# Questions and answers on a nanobody against an NlpC/P60 domain

The target is an NlpC/P60 domain-containing protein from Priestia koreensis. Proteins of this family are typically enzymes that cut peptides of the bacterial cell wall.

Target sequence: MSTETLKNLGSPVPVSDMQPGDLVFFDTYKKDGHVGIYAGNGKFLECQGKTGVYIADMSKGYFQRKFNGRVRRI

The binder is a nanobody, numbered here sequentially along its chain rather than by an antibody scheme.

Starting design: QVQLVESGGGLVRPGGSLRLSCAASGSDLSDSIFGWYRQAPGKQRELVARIKNGIPPEYADSVKGRFTISRDNAKNAVYLQMNSLKPEDTAVYYCNAFEVTPRLPSYWGQGTQVTVSS

Co-folded model of the target and the binder:
């Protein structure tokens, strides 16, 4: 399922109500070009190809700057 | 302590325009997501527009092409230009600031009333 399909999946969630399990979207090389699963405490889960699932930090650095505020609850 | 103060609401006829302002104080909010939300009586609060430095603004479908969100970082202020207003735009409009930090704090203003009526 593409990031374009995922951005409309489930229900929209205000960023103030974001909870672990919600999809979080980032404007990387394109709008909504990266998506992860919020894991709490400013962290989210992402897949990196065949290398598995990784925890990344959206509370600082690159992903903090790229988080666009779109949150979806499935 | 972060404070958000909305202004610019009022009574306007259909087809008219209003410009809402949200003045922020009390913290460095340069990496924050600002949003305008609105709530009509008996309805849930809904997103109207959001803005973040370095990210294209996002709008609710119902306001695209009529509303424009903007930000003045030097004044620590966020604006909502509302054109071609319709009766269904009648609501209390709230400014929200959300910090992308581990605690995910958010701040709300007290709201400004917008009424669109003949």
């Amino acid at each position: 399922m593409s990031t374009e399909t995922l951005k409309n999946l489930g229900s929209p969630v205000p960023v103030s109500d974001m909870q672990p399990g919600d999809l979080v979207f980032f404007d990387t090389y394109k709008k909504d070009g990266h998506v992860g699963i919020y894991a709490g405490n400013g962290k989210f889960l992402e897949c990196q190809g065949k290398t598995g699932v990784y925890i990344a930090d959206m509370s600082k650095g690159y992903f903090q700057r790229k988080f666009n505020g779109r949150v979806r609850r499935i | 302590q972060v404070q958000l103060v909305e202004s610019g609401g009022g009574l306007v006829r259909p087809g008219g325009s209003l410009r809402l302002s949200c003045a922020a104080s009390g913290s460095d909010l340069s990496d924050s997501i600002f949003g305008w939300y609105r709530q009509a009586p008996g309805k849930q609060r809904e997103l109207v527009a959001r803005i973040k430095n370095g990210i294209p603004p996002e709008y609710a479908d119902s306001v695209k092409g009529r509303f424009t969100i903007s930000r003045d970082n030097a004044k620590n202020a966020v604006y909502l230009q509302m054109n071609s207003l319709k009766p269904e735009d009648t609501a209390v409009y709230y400014c929200n600031a959300f910090e992308v930090t581990p605690r995910l704090p958010s701040y709300w203003g007290q709201g400004t009333q917008v009424t669109v009526s003949s």

What does the site look like? It mixes greasy and charged surface. The target offers Pro14, Val15, Met18, Tyr38, Met58 and Phe67 as hydrophobic or aromatic contacts, Lys31, Arg65, Lys66 and Arg70 as positive charges, and the exposed backbone around Phe67 to Gly69 for hydrogen bonds.

How is binding judged? Every gain or loss in binding described here is a computer's prediction, and the structures are computed too; nothing was measured. Each mutant is compared with the running best, the strongest design so far by prediction.

## 1. Arg50 to Ala with Pro102 to Asp

In the starting design, the side chain of binder Arg50 hydrogen-bonds to the backbone of the target's Asn68 and lies against Gly69, though close to the like-charged Arg70. Binder Pro102 rests on the target's Asn41. Would changing both be a step backward for this binder?

Yes, predicted binding worsens by a wide margin, and the running best stays. The model finds no reliable placement for the mutant, so its new contacts are unknown. Ala cannot make a side-chain hydrogen bond, which probably costs more than the relief from Arg70 returns.

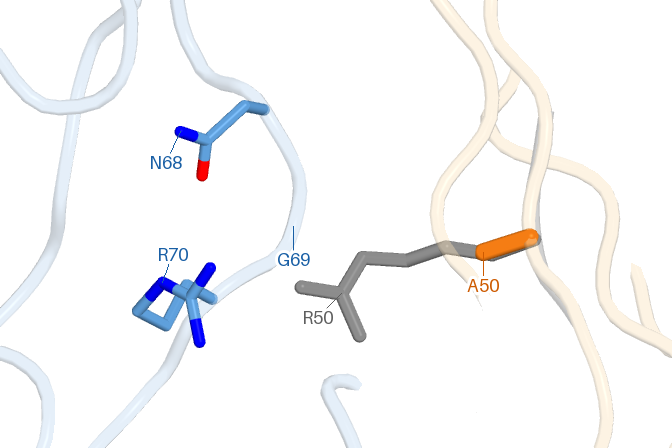
Arg50 to Ala, laid onto the earlier design's pose, near the target's Asn68, Gly69 and Arg70, with the old side chain gray, the new one orange and the target blue. In every panel, a dashed line is a polar contact in that particular model; the text goes by what most predictions agree on, which may be fewer bonds.

## 2. Ile55 to Leu with Thr101 to Trp

Binder Ile55 nestles among the target's Asp27, Lys66 and Asn68, while binder Thr101 only grazes Ser59. If both mutations were adopted, would they be worth keeping for binding purposes?

No, binding is predicted to decline sharply, and neither is kept. No trustworthy pose emerges. Ile to Leu is a mild change, so the much bulkier Trp may be the harder one to accommodate, but the pair cannot be separated.

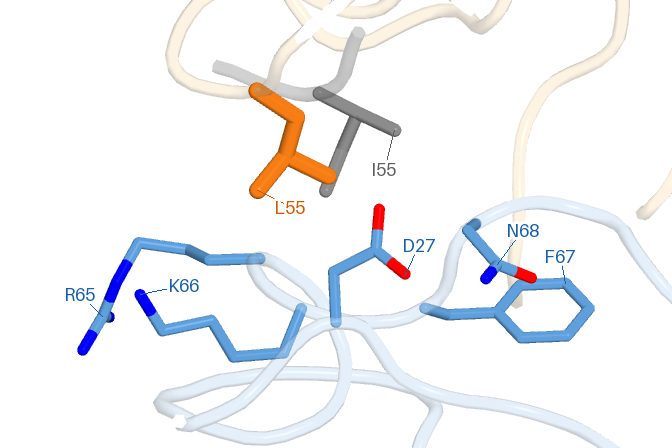
Ile55 to Leu near the target's Asp27, Arg65, Lys66, Phe67 and Asn68.

## 3. Phe98 to Ser with Ser106 to Asn

Binder Phe98 sits against the target's Val15, Ser16 and Met18, and binder Ser106 touches Ser16 as well. Hypothetically, would this pair of mutations make the binder worse at binding the target or better?

Worse, by prediction, though not as drastically as the mutants above. The running best is unchanged, and the mutant's contacts cannot be read with confidence. Ser is small and polar, so it likely gives up most of the hydrophobic contact Phe provides.

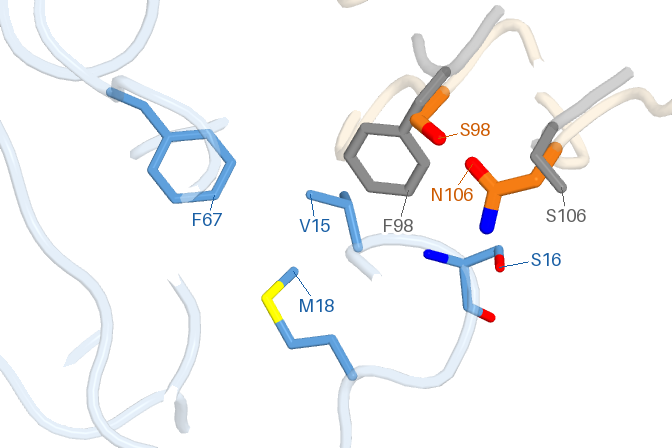
Phe98 to Ser and Ser106 to Asn near the target's Val15, Ser16, Met18 and Phe67.

## 4. Glu58 to His with Leu104 to Ile

Binder Glu58 forms salt bridges with the target's Lys31 and Arg70. Binder Leu104 lies on Met18 and Tyr38. Could you give me your best estimate of whether the two mutations strengthen, weaken or preserve binding to the target?

They weaken it, by this estimate, and by a lot; both are dropped. The model cannot place the mutant dependably. His lacks the negative charge that pairs with Lys31 and Arg70, a likely reason. What Ile104 contributes is unclear.

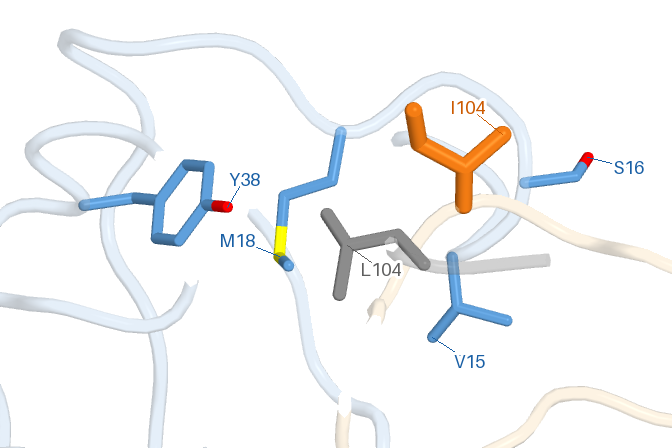
Leu104 to Ile, laid onto the earlier design's pose, near the target's Val15, Ser16, Met18 and Tyr38.

## 5. Ile33 to Leu with Val100 to Pro

Binder Ile33 rests on the target's Phe67. Binder Val100 touches Met58 and Phe67, and its backbone hydrogen-bonds to Gln64. Would this double change be a step backward?

Yes, binding is predicted to worsen, and the running best remains. The pose is too uncertain to interpret. Pro restricts the backbone, which may disturb the link to Gln64. Leu33 is not tested alone, so it cannot be blamed.

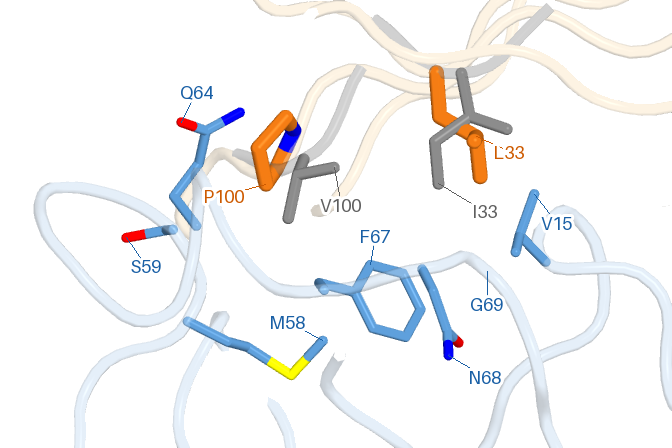
Ile33 to Leu and Val100 to Pro near the target's Met58, Gln64, Phe67, Asn68 and neighboring residues.

## 6. Ile33 to Val with Thr101 to Gln

Here binder Ile33, the residue on the target's Phe67, becomes Val, and Thr101, which just brushes Ser59, becomes Gln. If adopted, would the pair be worth keeping?

No, predicted binding drops a long way, and the design reverts to Ile33 and Thr101. There is no dependable view of the new interface. Val is smaller than Ile and may cover less of Phe67, but the part played by Gln101 is unknown.

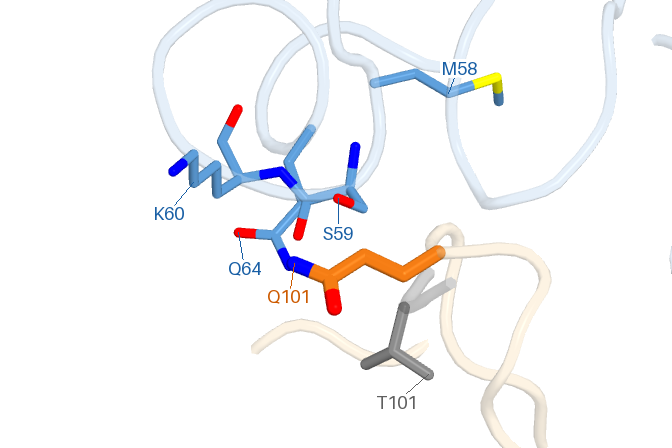
Thr101 to Gln, laid onto the earlier design's pose, near the target's Met58, Ser59, Lys60 and Gln64.

## 7. Val100 to Ile with Thr101 to Tyr

Binder Val100 contacts the target's Met58 and Phe67 and holds Gln64 through its backbone; its neighbor Thr101 hardly meets Ser59. Hypothetically, would enlarging both make the binder better or worse?

Worse, and predicted to be much worse, so neither mutation is carried forward. The modelled pose is unreliable. Ile keeps the greasy character of Val, so polarity is not the problem there; the added bulk at two adjacent positions may be.

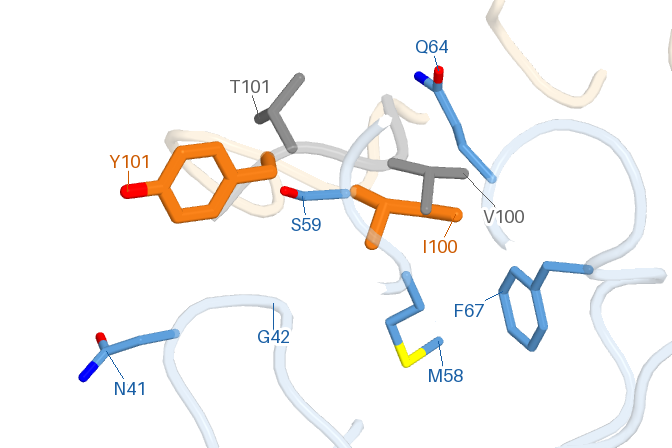
Val100 to Ile and Thr101 to Tyr near the target's Asn41, Gly42, Met58, Ser59, Gln64 and Phe67.

## 8. Val100 to Asn with Pro102 to Ser

The same Val100, with its contacts to the target's Met58, Phe67 and Gln64, now becomes Asn, while Pro102, which leans on Asn41, becomes Ser. What is your best estimate: does this strengthen, weaken or preserve binding?

It weakens binding heavily, by this estimate, and the running best holds its place. Once more the model commits to no clear pose. Asn puts a polar group where Val meets hydrophobic side chains, a plausible cost, though Ser102 may share in the loss.

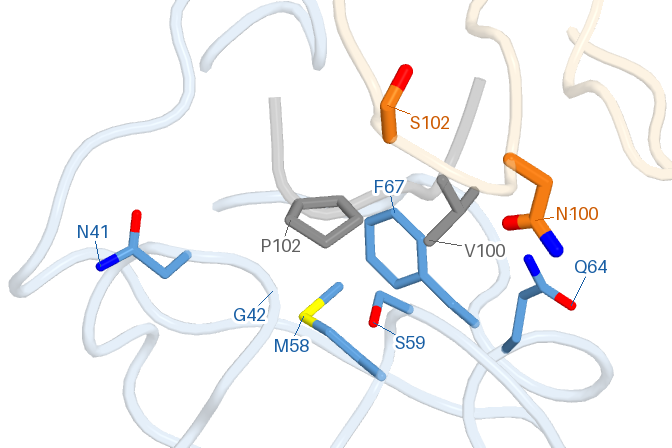
Val100 to Asn and Pro102 to Ser, laid onto the earlier design's pose, near the target's Asn41, Met58, Ser59, Gln64 and Phe67.

## 9. Glu58 to Gln with Phe98 to Trp

Binder Glu58 pairs with the target's Lys31 and Arg70, and binder Phe98 covers Val15, Ser16 and Met18. Would Gln and Trp in their places be a step backward?

Yes, a long one, according to the prediction, and both are discarded. The mutant's interface cannot be trusted. Gln is close to Glu in size but carries no charge, so the salt bridges are lost. Trp stays aromatic, yet its larger ring system may not fit.

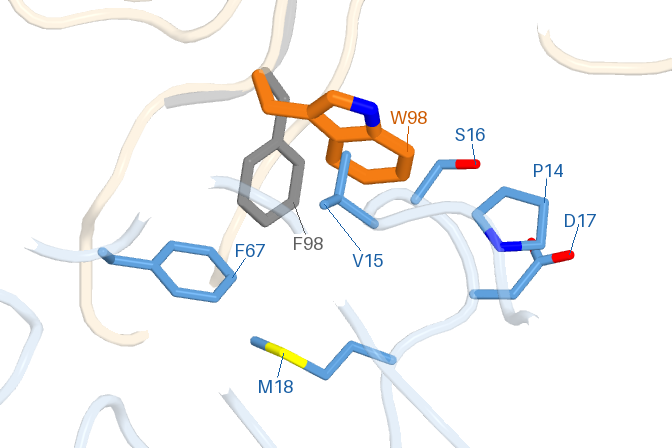
Phe98 to Trp, laid onto the earlier design's pose, near the target's Pro14, Val15, Ser16, Asp17, Met18 and Phe67.

## 10. Asp31 to Ala with Ile55 to Pro

Binder Asp31 makes only slight contact with the target's Gln64, whereas Ile55 touches Asp27, Lys66 and Asn68. Would these two mutations be worth keeping for binding?

No, binding is expected to fall far, and the running best is retained. The computed pose gives nothing firm to read. Pro is more rigid and offers less hydrophobic surface than Ile, which may hurt; Ala also removes a charged, polar group at position 31.

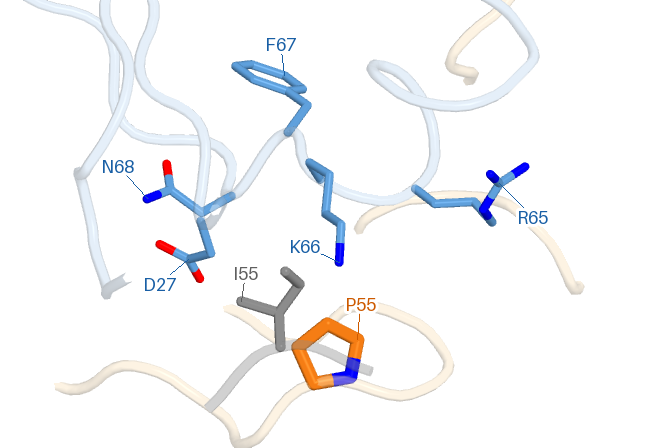
Ile55 to Pro near the target's Asp27, Arg65, Lys66, Phe67 and Asn68.

## 11. Ile55 to Leu with Ser106 to Trp

Leu55 returns, replacing the Ile that touches the target's Asp27, Lys66 and Asn68. This time its partner is Trp106, in place of a Ser that contacts Ser16. Hypothetically, better or worse?

Far worse, the prediction says, so Ile55 and Ser106 stay. The mutant again lacks a believable pose. Trp is far larger than Ser and may crowd this spot. Leu55 has now been tried only beside a new Trp, so its own effect remains open.

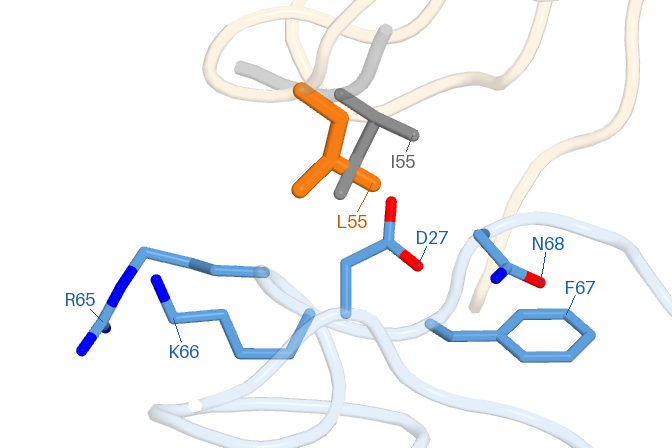
Ile55 to Leu near the target's Asp27, Arg65, Lys66, Phe67 and Asn68.

## 12. Ser32 to Ala with Lys52 to Arg

Binder Ser32 has no steady contact with the target. The side chain of binder Lys52 hydrogen-bonds to the backbone of Gln64 and Phe67 and lies along Arg65. Does this pair strengthen, weaken or preserve binding, by your best estimate?

It strengthens binding, by this estimate, and both mutations join the running best. Arg52 keeps all the contacts of Lys52, and Asp31 gains a hydrogen bond to the target's Gln64. Against that, Ile55 loses touch with Asp27 and Lys66, and Val100 with Met58. Arg keeps the positive charge and can form more hydrogen bonds than Lys, which may help, but the contacts do not fully explain the gain.

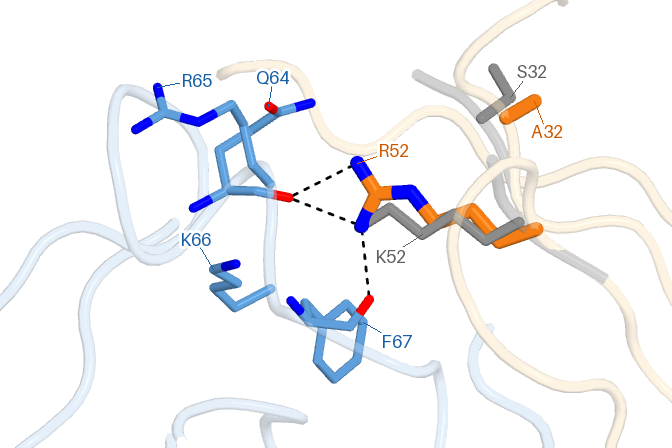
Ser32 to Ala and Lys52 to Arg near the target's Gln64, Arg65, Lys66 and Phe67.

## 13. Arg50 to Thr with Arg52 to Phe

Binder Arg50 bonds to the backbone of the target's Asn68 and touches Gly69 and Arg70. The newly adopted Arg52 holds the backbone of Gln64 and Phe67. Would replacing both be a step backward?

Yes, predicted binding worsens greatly, and both Arg residues remain. No solid pose results. Phe has no side-chain group for hydrogen bonding, so the hold on Gln64 and Phe67 is probably lost, while Thr is much shorter than Arg.

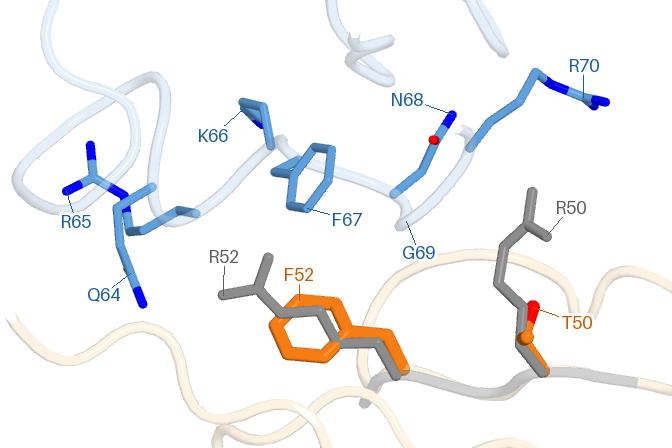
Arg50 to Thr and Arg52 to Phe, laid onto the earlier design's pose, near the target's Gln64, Arg65, Phe67, Asn68, Gly69 and Arg70.

## 14. Arg52 to His with Pro57 to Tyr

Arg52, with its bonds to the backbone of the target's Gln64 and Phe67, becomes His, and Pro57, which lightly meets Lys31, becomes Tyr. If adopted, would these be worth keeping?

No, binding declines steeply in the prediction, and the running best is untouched. The model leaves the mutant's placement unsettled. His is shorter than Arg and mostly uncharged at neutral pH, so it may not replace Arg's bonds. Tyr57 cannot be judged separately.

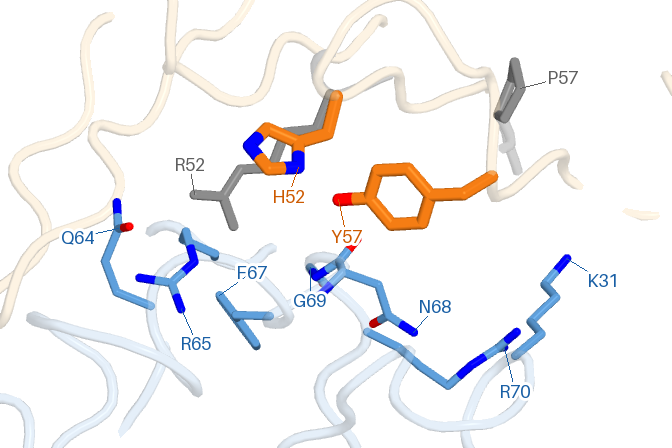
Arg52 to His and Pro57 to Tyr, laid onto the earlier design's pose, near the target's Lys31, Gln64, Arg65, Phe67 and Arg70.

## 15. Glu58 to Leu with Leu104 to Val

Binder Glu58 still bridges to the target's Lys31 and Arg70, while Leu104 now touches only Tyr38. Hypothetically, would Leu58 and Val104 make the binder better or worse at binding?

Much worse, by prediction, and neither is carried forward. The interface cannot be modelled with assurance. Leu brings no charge to two positive partners, and Val offers less surface than Leu. Either could contribute.

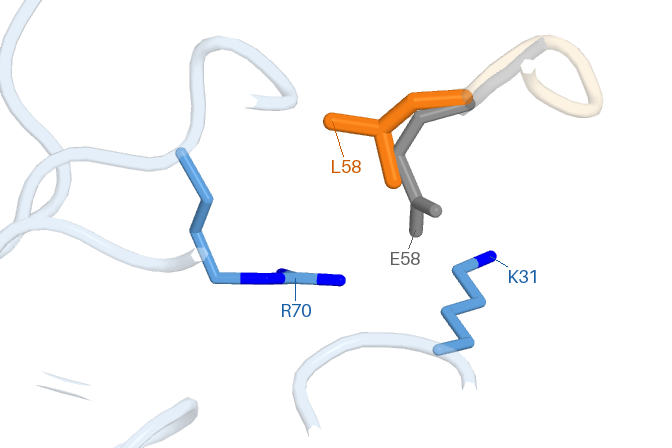
Glu58 to Leu, laid onto the earlier design's pose, near the target's Lys31 and Arg70.

## 16. Ile33 to Leu with Pro57 to Leu

Binder Ile33 sits on the target's Phe67, and Pro57 has only a faint contact with Lys31. Does making both Leu strengthen, weaken or preserve binding, by your best estimate?

It strengthens binding, by this estimate, and both are adopted. Leu33 reaches Asn68 and Gly69 as well as Phe67. Leu57 rests on Asn68, and its backbone hydrogen-bonds to Lys31. Arg50 shifts its bond from the backbone of Asn68 to that of Gly69 and is no longer crowded by Arg70; Phe98 gains Phe67, while Ile55 lets go of Asn68. The broader contact may explain the gain, with credit shared. Leu33 failed earlier beside Pro100, so its partner matters.

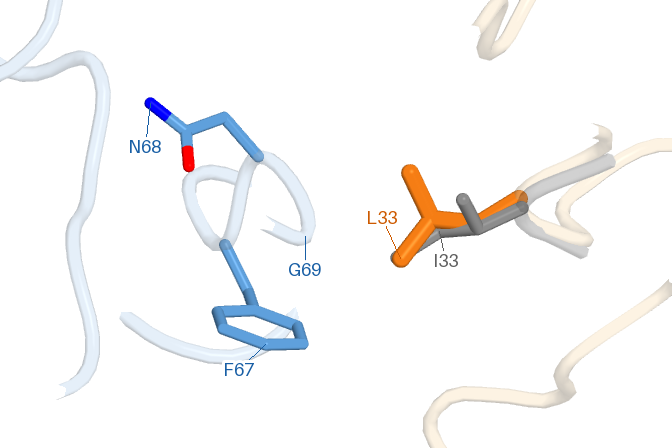
Ile33 to Leu near the target's Phe67, Asn68 and Gly69.

## 17. Arg103 to Gly with Leu104 to Phe

Binder Arg103 has no steady contact with the target, and Leu104 touches Tyr38 alone. Would Gly and Phe here be a step backward?

No, a step forward, the prediction says, and both mutations enter the running best. Phe104 now meets the target's Met18, Tyr38, Gly42, Met58 and Ser59, and Phe98 regains Ser16. A larger aromatic side chain among hydrophobic neighbors is a likely reason. Gly103 still touches nothing steadily, though its flexibility might help the loop settle.

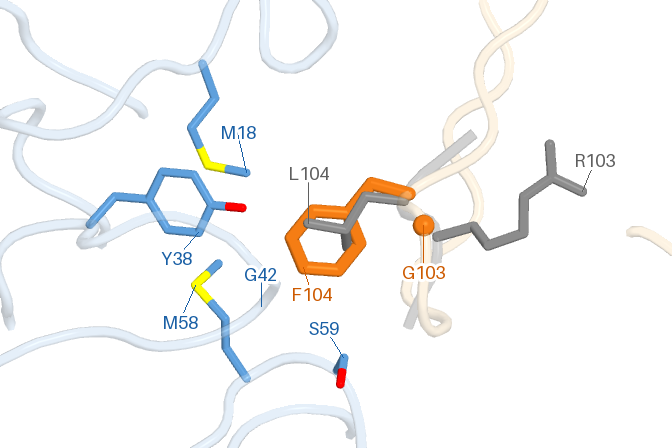
Arg103 to Gly and Leu104 to Phe near the target's Met18, Tyr38, Gly42, Met58 and Ser59.

## 18. Phe98 to Lys with Ser106 to Arg

Binder Phe98 lies on the target's Val15, Ser16 and Phe67, and Ser106 scarcely reaches Ser16. Would two positive residues here be worth keeping?

No, binding is predicted to fall far below the running best, which stands. The mutant has no dependable pose. Lys replaces an aromatic ring with a charged chain, a poor match for Val15 and Phe67.

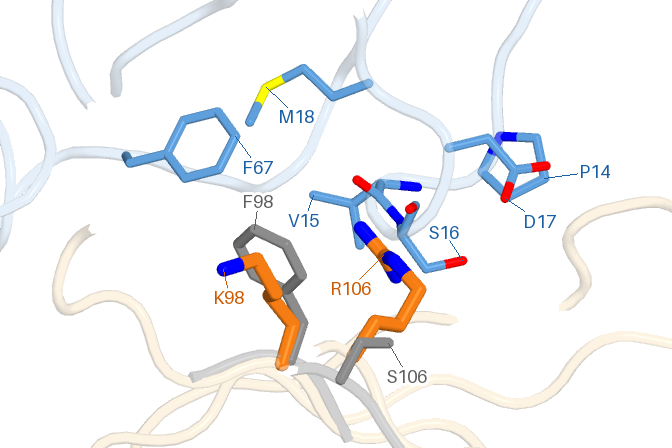
Phe98 to Lys and Ser106 to Arg, laid onto the earlier design's pose, near the target's Pro14, Val15, Ser16, Asp17, Met18 and Phe67.

## What does this target want from a binder?

The overall best is the mutant that added Gly103 and Phe104, on top of Ala32, Leu33, Arg52 and Leu57. It is predicted to bind far better than the starting design.

Final design: QVQLVESGGGLVRPGGSLRLSCAASGSDLSDALFGWYRQAPGKQRELVARIRNGIPLEYADSVKGRFTISRDNAKNAVYLQMNSLKPEDTAVYYCNAFEVTPGFPSYWGQGTQVTVSS

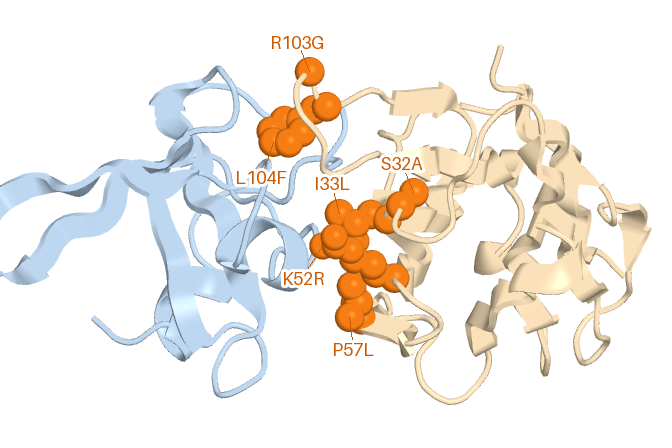
The whole final complex, with the target pale blue, the binder pale orange and the side chains that differ from the start shown as orange spheres.

Which positions carry the interface, and what do they need? The predictions favor aromatic side chains at binder positions 98 and 104. Phe98 covers the target's Val15, Ser16 and Phe67, and Ser, Trp and Lys all lose there. Phe104 fills the area around Met18, Tyr38 and Met58, where mutants with Ile or Val fail. Leu serves well at 33 and 57 when the two arrive together.

Where does charge help? Arg52 and Arg50 grip the target's backbone from Gln64 to Gly69, and every mutant that replaces either Arg loses. Glu58 answers the positive Arg70; His, Gln and Leu there all come with large predicted losses.

What should be avoided? The predictions disfavor changing Val100, whose backbone holds Gln64, and adding bulk at Thr101 or Ser106. They also give no support for replacing Ile55 or Pro102. All these lessons keep some doubt, because mutations always came in pairs and no position was tested alone.